# Reading the interface between a nanobody and an ester cyclase

The starting design was a 113-residue nanobody set against the strands and loops of an ester cyclase from Streptosporangiales. All binding outcomes and structures here came from computation, and none was measured.

Target: MEKLQATAREFYTAIDSQDWNTVERLVTPDFVAQVSDSSPMELPAWRQQLEMFHQGFPDGHHIIDEYVIGANAVVTRCRFQGTHTGVFHEIAPTGRDVSAGVIHIDHFIDGKIARHLGQLNMLGMLSQLRATPERD

Starting binder: DVQLQASGGGSVQAGGSLRLSCVASQNISSFPGLGWYRQVPGSQRERVALIAGGIIFYAGSVEGRFTISRDNAKNSIYLQMNNLKPEDSAVYYCRASKRGRYWGQGTQVTVSS

Folding the sequences together gives this model.
């Protein structure tokens, strides 16, 4: 129970740090990720998606607000936070802070993450980038 | 984690100037975002000025009056505030962002009519 939670925490820290050696150590060889309505992604394709987020939000990171621990799964309720200082989904940098809810389910096999499922509030995130510019 | 120490606040008459300073405990050249934010009681913190890569953002209300700058050798970020108005009164916070948001302690700016 605590071991799965610790592994999940390490996984999100590694993602936020772009520490791909650690990510590769924590996942199974046949790792699959699926975020929102995406097709299933193997690690290289998923890494490219995360790199696009990092391009838009170089300070992007996860705040984990809640863990729900199953026998072979960890659910994390997170906020993804960052500052829009690079191009993201063809939107030029706005300098705006974003905070978007994301829920993940990480399924484990033999202490390693085999499937990474996520649901990101992308509409909320994009709305924050397109909101009326801050006045003052 | 990085530690930030903000200073330079105080009381000033409208039309006056203040310069805020923020000293970081780490090399600031490695941070993608460096900025100043302010907060009036009961409101959210709002961006005043931000340096991100080669881009500088200002809040519309301070553009032309405030200038953000940095000195990498001194690990310091500055906010030069000219032609201050009563509505600029707030607690000012420096912020550094990388894989998290790191805030300095606030420094009070009070502008009298």
């Amino acid at each position: 129970m605590e071991k799965l939670q610790a592994t999940a925490r390490e996984f999100y820290t590694a993602i936020d740090s772009q520490d791909w050696n650690t990510v590769e150590r924590l996942v199974t060889p046949d790792f699959v990720a699926q975020v929102s309505d995406s097709s299933p992604m193997e690690l290289p394709a998923w890494r490219q998606q995360l790199e696009m987020f990092h391009q838009g939000f170089p300070d992007g990171h996860h705040i984990i607000d809640e863990y729900v621990i199953g026998a072979n799964a960890v659910v994390t309720r997170c906020r993804f936070q960052g500052t829009h200082t690079g191009v993201f989904h063809e939107i030029a940098p706005t300098g705006r802070d974003v905070s978007a809810g994301v829920i993940h389910i990480d399924h484990f096999i033999d202490g390693k993450i085999a499937r990474h499922l996520g649901q990101l509030n992308m509409l909320g995130m994009l709305s924050q980038l397109r909101a009326t510019p801050e006045r003052d | 984690d990085v530690q930030l120490q903000a200073s330079g606040g105080g009381s000033v008459q409208a039309g006056g100037s203040l310069r805020l300073s923020c000293v970081a405990s780490q090399n600031i050249s490695s941070f993608p975002g460096l900025g100043w934010y302010r907060q009036v009681p009961g409101s959210q913190r709002e961006r005043v000025a931000l340096i991100a890569g080669g881009i500088i953002f200002y809040a519309g209300s301070v553009e032309g009056r405030f200038t953000i700058s940095r000195d990498n050798a001194k690990n310091s970020i500055y906010l030069q505030m000219n032609n201050l108005k009563p509505e600029d009164s707030a607690v000012y916070y420096c912020r550094a962002s990388k894989r998290g948001r790191y805030w300095g302690q606030g420094t009070q700016v009070t502008v009298s009519s």

Residues are numbered sequentially along each chain, without an antibody numbering scheme. The binder's CDR1 rested on the target's Pro58 and Asp59, while CDR2 and the nearby framework covered Thr85 and the stretch from Pro93 to Gly95. CDR3 reached the target's Asp59, the strands carrying Thr83 and Asp97, and helical Asp16 and Ser17. Each round made one substitution in the baseline, the best design so far.

## CDR3 and the target's aspartates

Round 1 tried R95W in CDR3, where the binder's Arg95 formed a hydrogen bond with the target's Thr83 and a salt bridge with its Asp97. Relative to the baseline, the substitution weakened the predicted association. The variant could not be placed reliably, but tryptophan has no charge to offer an aspartate, which may explain the loss.

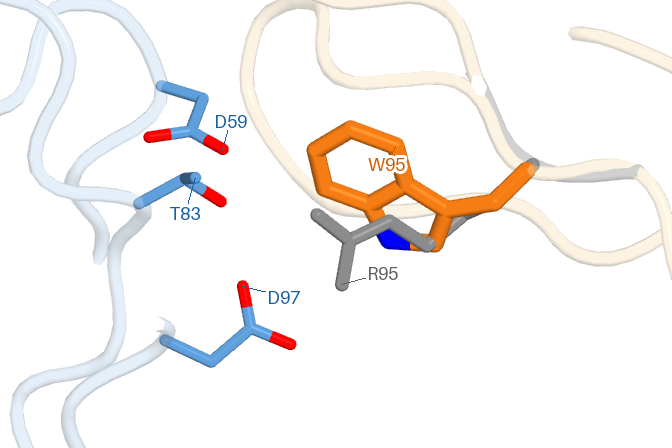
R95W laid onto the earlier pose near target Asp59, Thr83 and Asp97, with the old side chain gray, the new one orange and target residues blue. Throughout, dashed lines are the polar contacts of just the one model drawn; the text goes by what most predictions agree on, which may be fewer bonds.

Round 2 brought R101E. The binder's Arg101 lay against the target's Gln81 and Asp97 and hydrogen-bonded to the backbone of Gly82 and Val98. The predicted effect was much weaker binding. No dependable pose emerged, though a glutamate here would probably be repelled by Asp97.

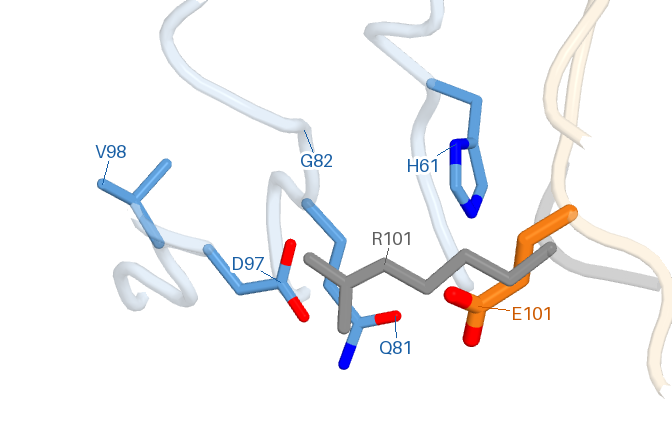
R101E laid onto the earlier pose, with target His61, Gln81, Gly82, Asp97 and Val98.

Round 3 tested K98M, at a CDR3 lysine that only grazed the target's Asp59. The thing to know is that it greatly weakened the modelled interaction. The variant's placement was uncertain, and so faint a contact does not explain the drop. Perhaps the lysine's charge complemented this acidic surface from a distance.

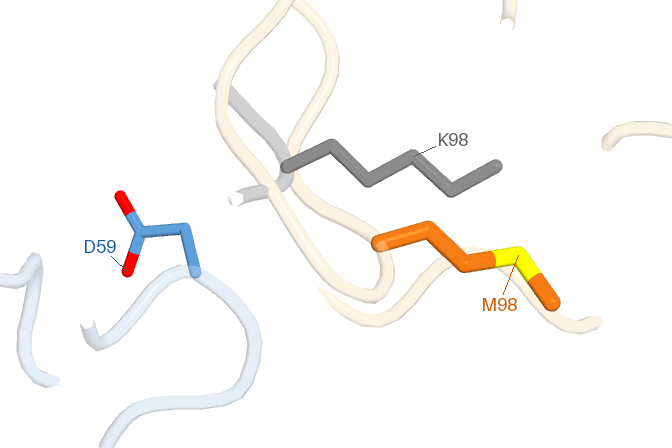
K98M beside target Asp59.

Round 4 returned to the binder's Arg95, partner of the target's Thr83 and Asp97, with R95L. With leucine there, the complex was expected to be far less stable. No trustworthy pose was found, and a hydrocarbon side chain could make neither of arginine's polar interactions.

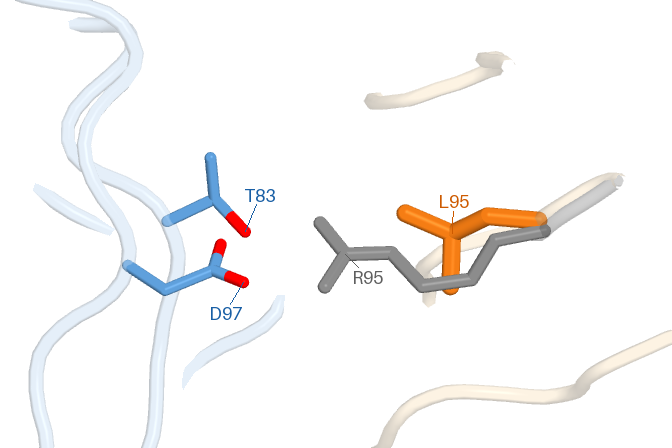
R95L laid onto the earlier pose, with target Thr83 and Asp97.

## CDR1 and CDR3 around Asp59

Round 5 made P32A in CDR1, where the proline nestled against the target's Pro58 and Asp59. The binder was predicted to bind much worse, and its position became unclear. Proline restrains the backbone as well as supplying a contact surface, so alanine may have cost both shape and fit.

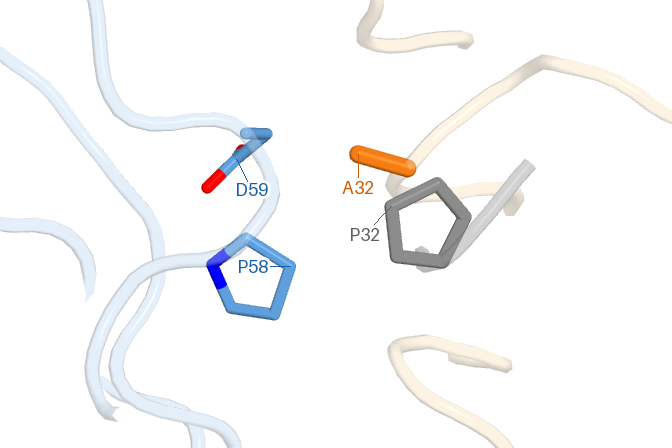
P32A with target Pro58 and Asp59.

Round 6 introduced G100D at a CDR3 glycine that brushed the target's Asp59 and His61. The computed call was much worse, with no convincing pose. The loop may need glycine's compactness or backbone freedom, and a negative charge near Asp59 could have added to the cost.

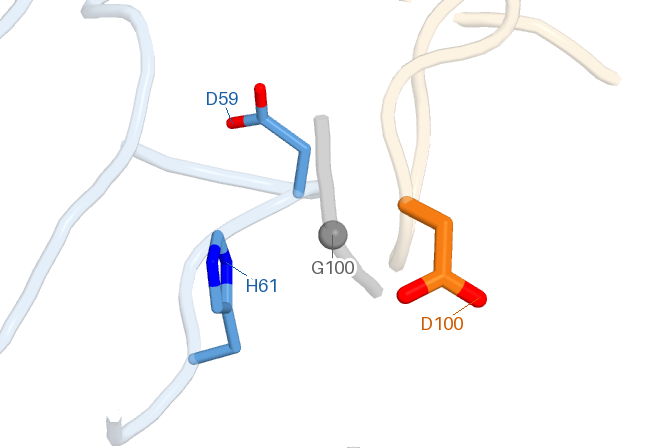
G100D with target Asp59 and His61.

Round 7 tried G33V, at a CDR1 glycine with no consistent target contact. Relative to the baseline, it greatly strengthened the predicted association and was carried forward. Val33 settled against the target's Asp59 and Thr83. Elsewhere, the binder's framework Tyr37 gained a hydrogen bond to target Asp97 and its Phe57 reached target Thr85, while its Ile55 left target Pro93. Valine probably filled an empty space, and its branched side chain may also have steadied the loop.

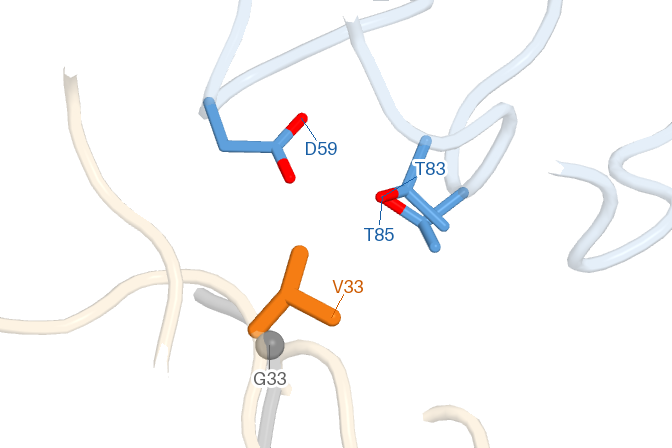
G33V with target Asp59, Thr83 and Thr85.

Round 8 tested S97R in CDR3, where the binder's serine sat against the target's Asp59 and hydrogen-bonded to it. The expected effect was much weaker binding, and the variant had no reliable placement. Arginine might seem a natural partner for aspartate, but this spot probably had room only for a small polar group.

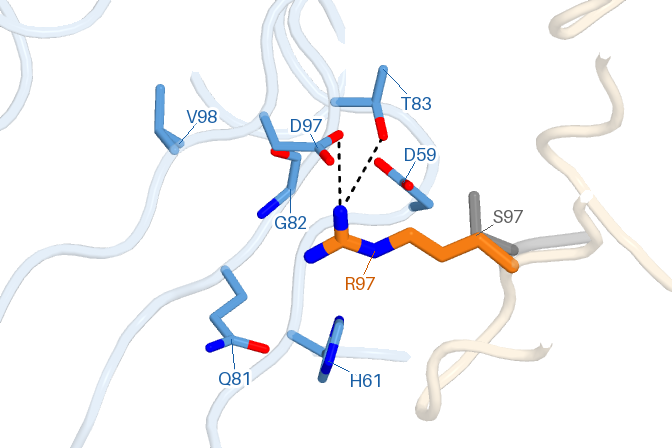
S97R with target Asp59, His61, Gln81, Gly82, Thr83, Asp97 and Val98.

## CDR2 and the binder's position 95

Round 9 made L50F in CDR2, whose leucine rested on the target's Gly95. The substitution greatly weakened the modelled interaction and left the pose in doubt. Contact with a glycine means lying close to the target's backbone, which may leave little space for a rigid aromatic ring.

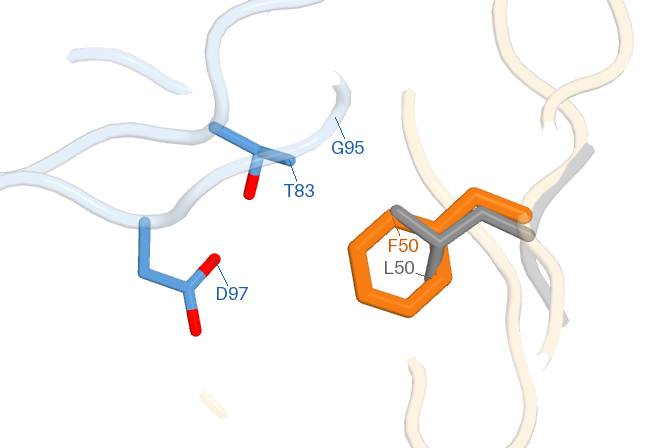
L50F with target Thr83, Gly95 and Asp97.

Round 10 brought R95K, at the binder arginine still linked to the target's Thr83 and Asp97. With lysine, the complex was predicted to be less stable. Lys95 kept both the hydrogen bond and the salt bridge, so the contacts alone do not explain the result. Arginine's broad, flat guanidinium group may join the two partners with better geometry.

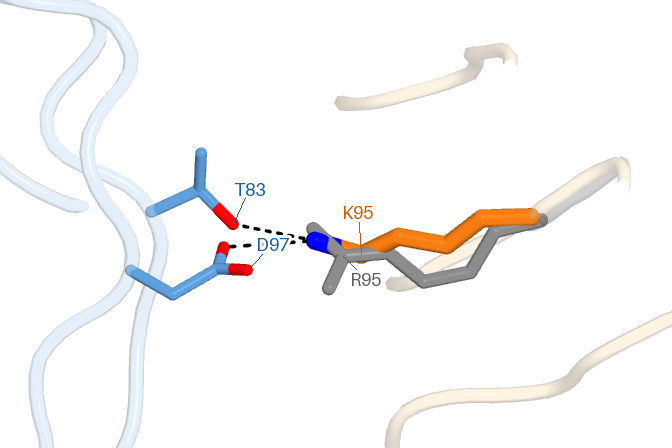
R95K with target Thr83 and Asp97.

Round 11 tried R95N at the same link to Thr83 and Asp97. The binder was expected to bind worse. Asn95, shorter and neutral, made no lasting target contact. The binder's Arg101 took over the hydrogen bond and salt bridge but gave up its close fit with the target's Gln81 and Asp97 and its bond to Gly82, so the compensation was apparently incomplete.

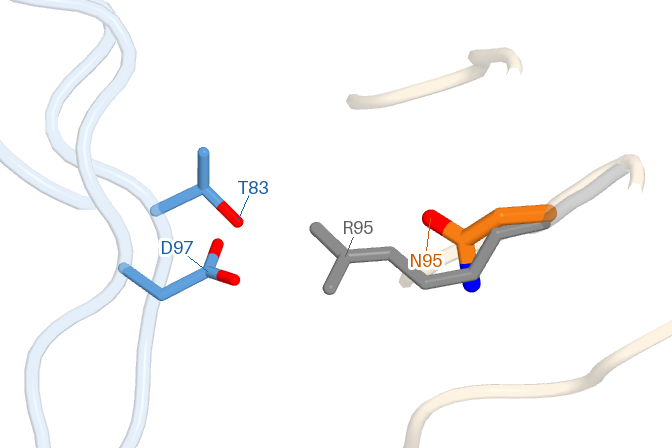
R95N with target Thr83 and Asp97.

Round 12 tested F57P in CDR2, where the phenylalanine spread across the target's Thr85, Pro93, Thr94 and Gly95. The computed call was about the same, and the baseline stayed. Pro57 had no regular contact, but the binder's Val33 and Ile56 reached target Thr85, and its Arg99 met target His61. Hydrogen bonds from the binder's Tyr37, Arg47 and Arg101 to the target's Asp97, Gly95 and Gly82, respectively, disappeared. The gains may have offset the losses.

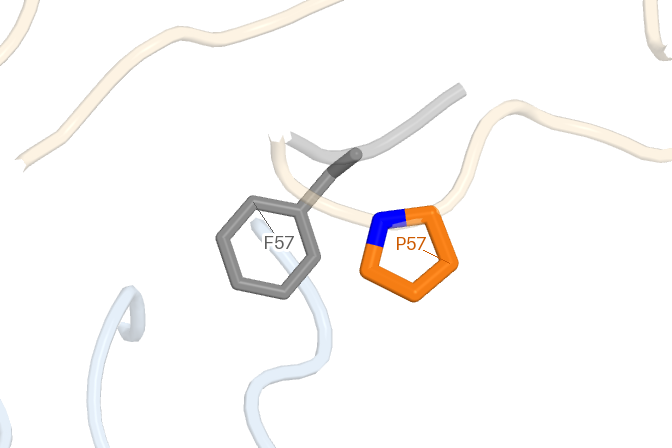
F57P with the old binder laid onto the new pose and no target residue close enough to draw.

Round 13 made R95G, removing the binder side chain that joined the target's Thr83 and Asp97. Relative to the baseline, this sharply weakened the predicted association. The glycine held no contact. The binder's Arg101 formed a salt bridge with target Asp97 but lost Gln81 and Val98, and Tyr37 lost its hydrogen bond. Arg95 seemed to organize its neighbors as well as make contacts of its own.

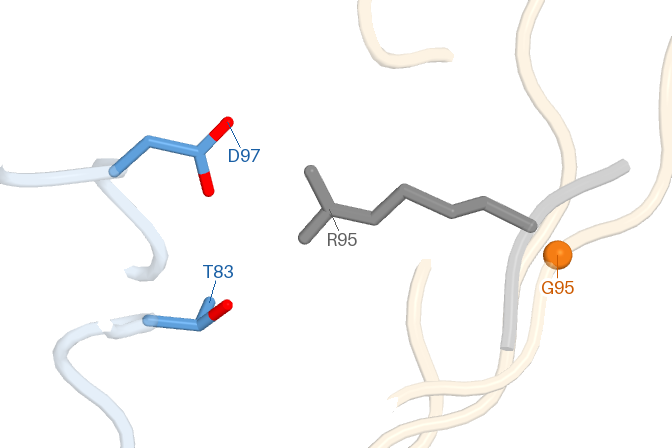
R95G with target Thr83 and Asp97.

## CDR3 near His61

Round 14 tried G100T, at the binder glycine that now just skimmed the target's His61. The predicted effect was much weaker binding, without a credible pose. Since neutral threonine fared as poorly as aspartate had, crowding or backbone strain was a likelier shared cause than charge.

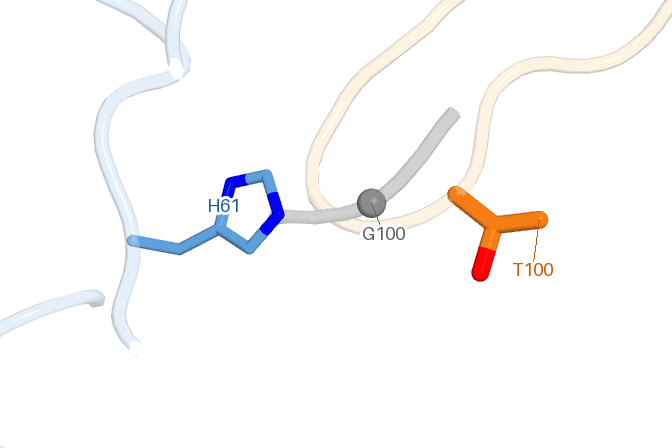
G100T beside target His61.

Round 15 brought R101F, at the binder arginine that lay against the target's Gln81 and Asp97 and bonded to the backbone of Gly82 and Val98. It strengthened the modelled interaction and joined G33V in the baseline. Phe101 gave up the hydrogen bonds and lay across the target's His61, Gln81, Gly82 and Asp97. A flat ring probably covered this strand surface well, and it avoided the negative charge that glutamate had brought.

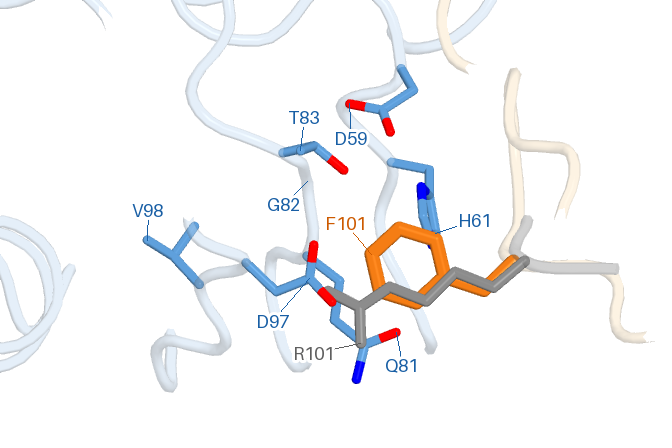
R101F with target Asp59, His61, Gln81, Gly82, Thr83, Asp97 and Val98.

Round 16 tested S97I, at the binder serine hydrogen-bonded to the target's Asp59. With isoleucine, the complex was expected to be far less stable, and no firm pose emerged. Like arginine, isoleucine is larger than serine and lacks its hydroxyl, so either difference could have mattered.

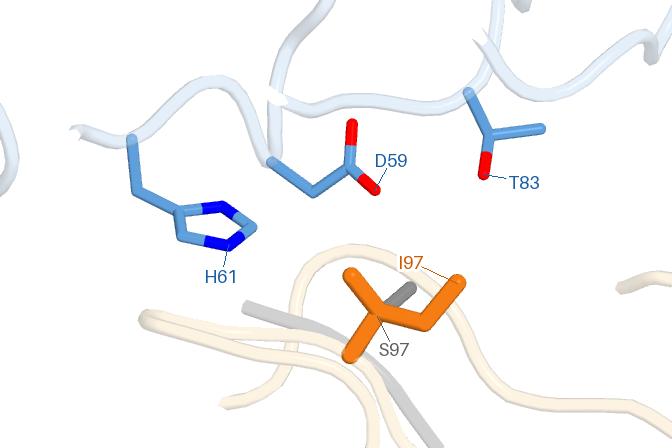
S97I with target Asp59, His61 and Thr83.

## What this target wants

The best design carried G33V and R101F. It was predicted to bind far better than the start, with a confidently modelled interface.

Final binder: DVQLQASGGGSVQAGGSLRLSCVASQNISSFPVLGWYRQVPGSQRERVALIAGGIIFYAGSVEGRFTISRDNAKNSIYLQMNNLKPEDSAVYYCRASKRGFYWGQGTQVTVSS

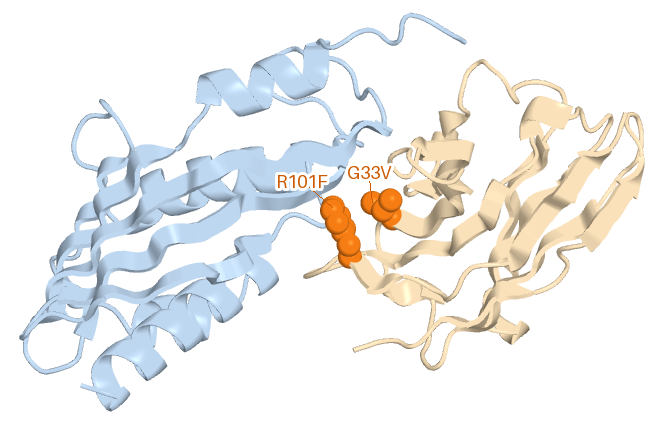
The final complex, with the target pale blue, the binder pale orange and the side chains that differ from the start as orange spheres.

The predictions favored a polar core in the binder's CDR3: arginine at 95 for the target's Thr83 and Asp97, and a small hydroxyl side chain at 97 for the target's Asp59. Even lysine fell short at 95. Around that core they favored well-fitted nonpolar side chains, with proline at 32, valine at 33, leucine at 50 and an aromatic ring at 101. The binder's Phe57 proved replaceable by proline despite its broad contact, while its Tyr37, Arg47 and Arg99 made hydrogen bonds but were never varied.

The predictions argued against acidic side chains near the target's aspartates, against extra bulk at binder positions 50, 97 and 100, and against treating Lys98 or Gly100 as expendable just because they made so little contact.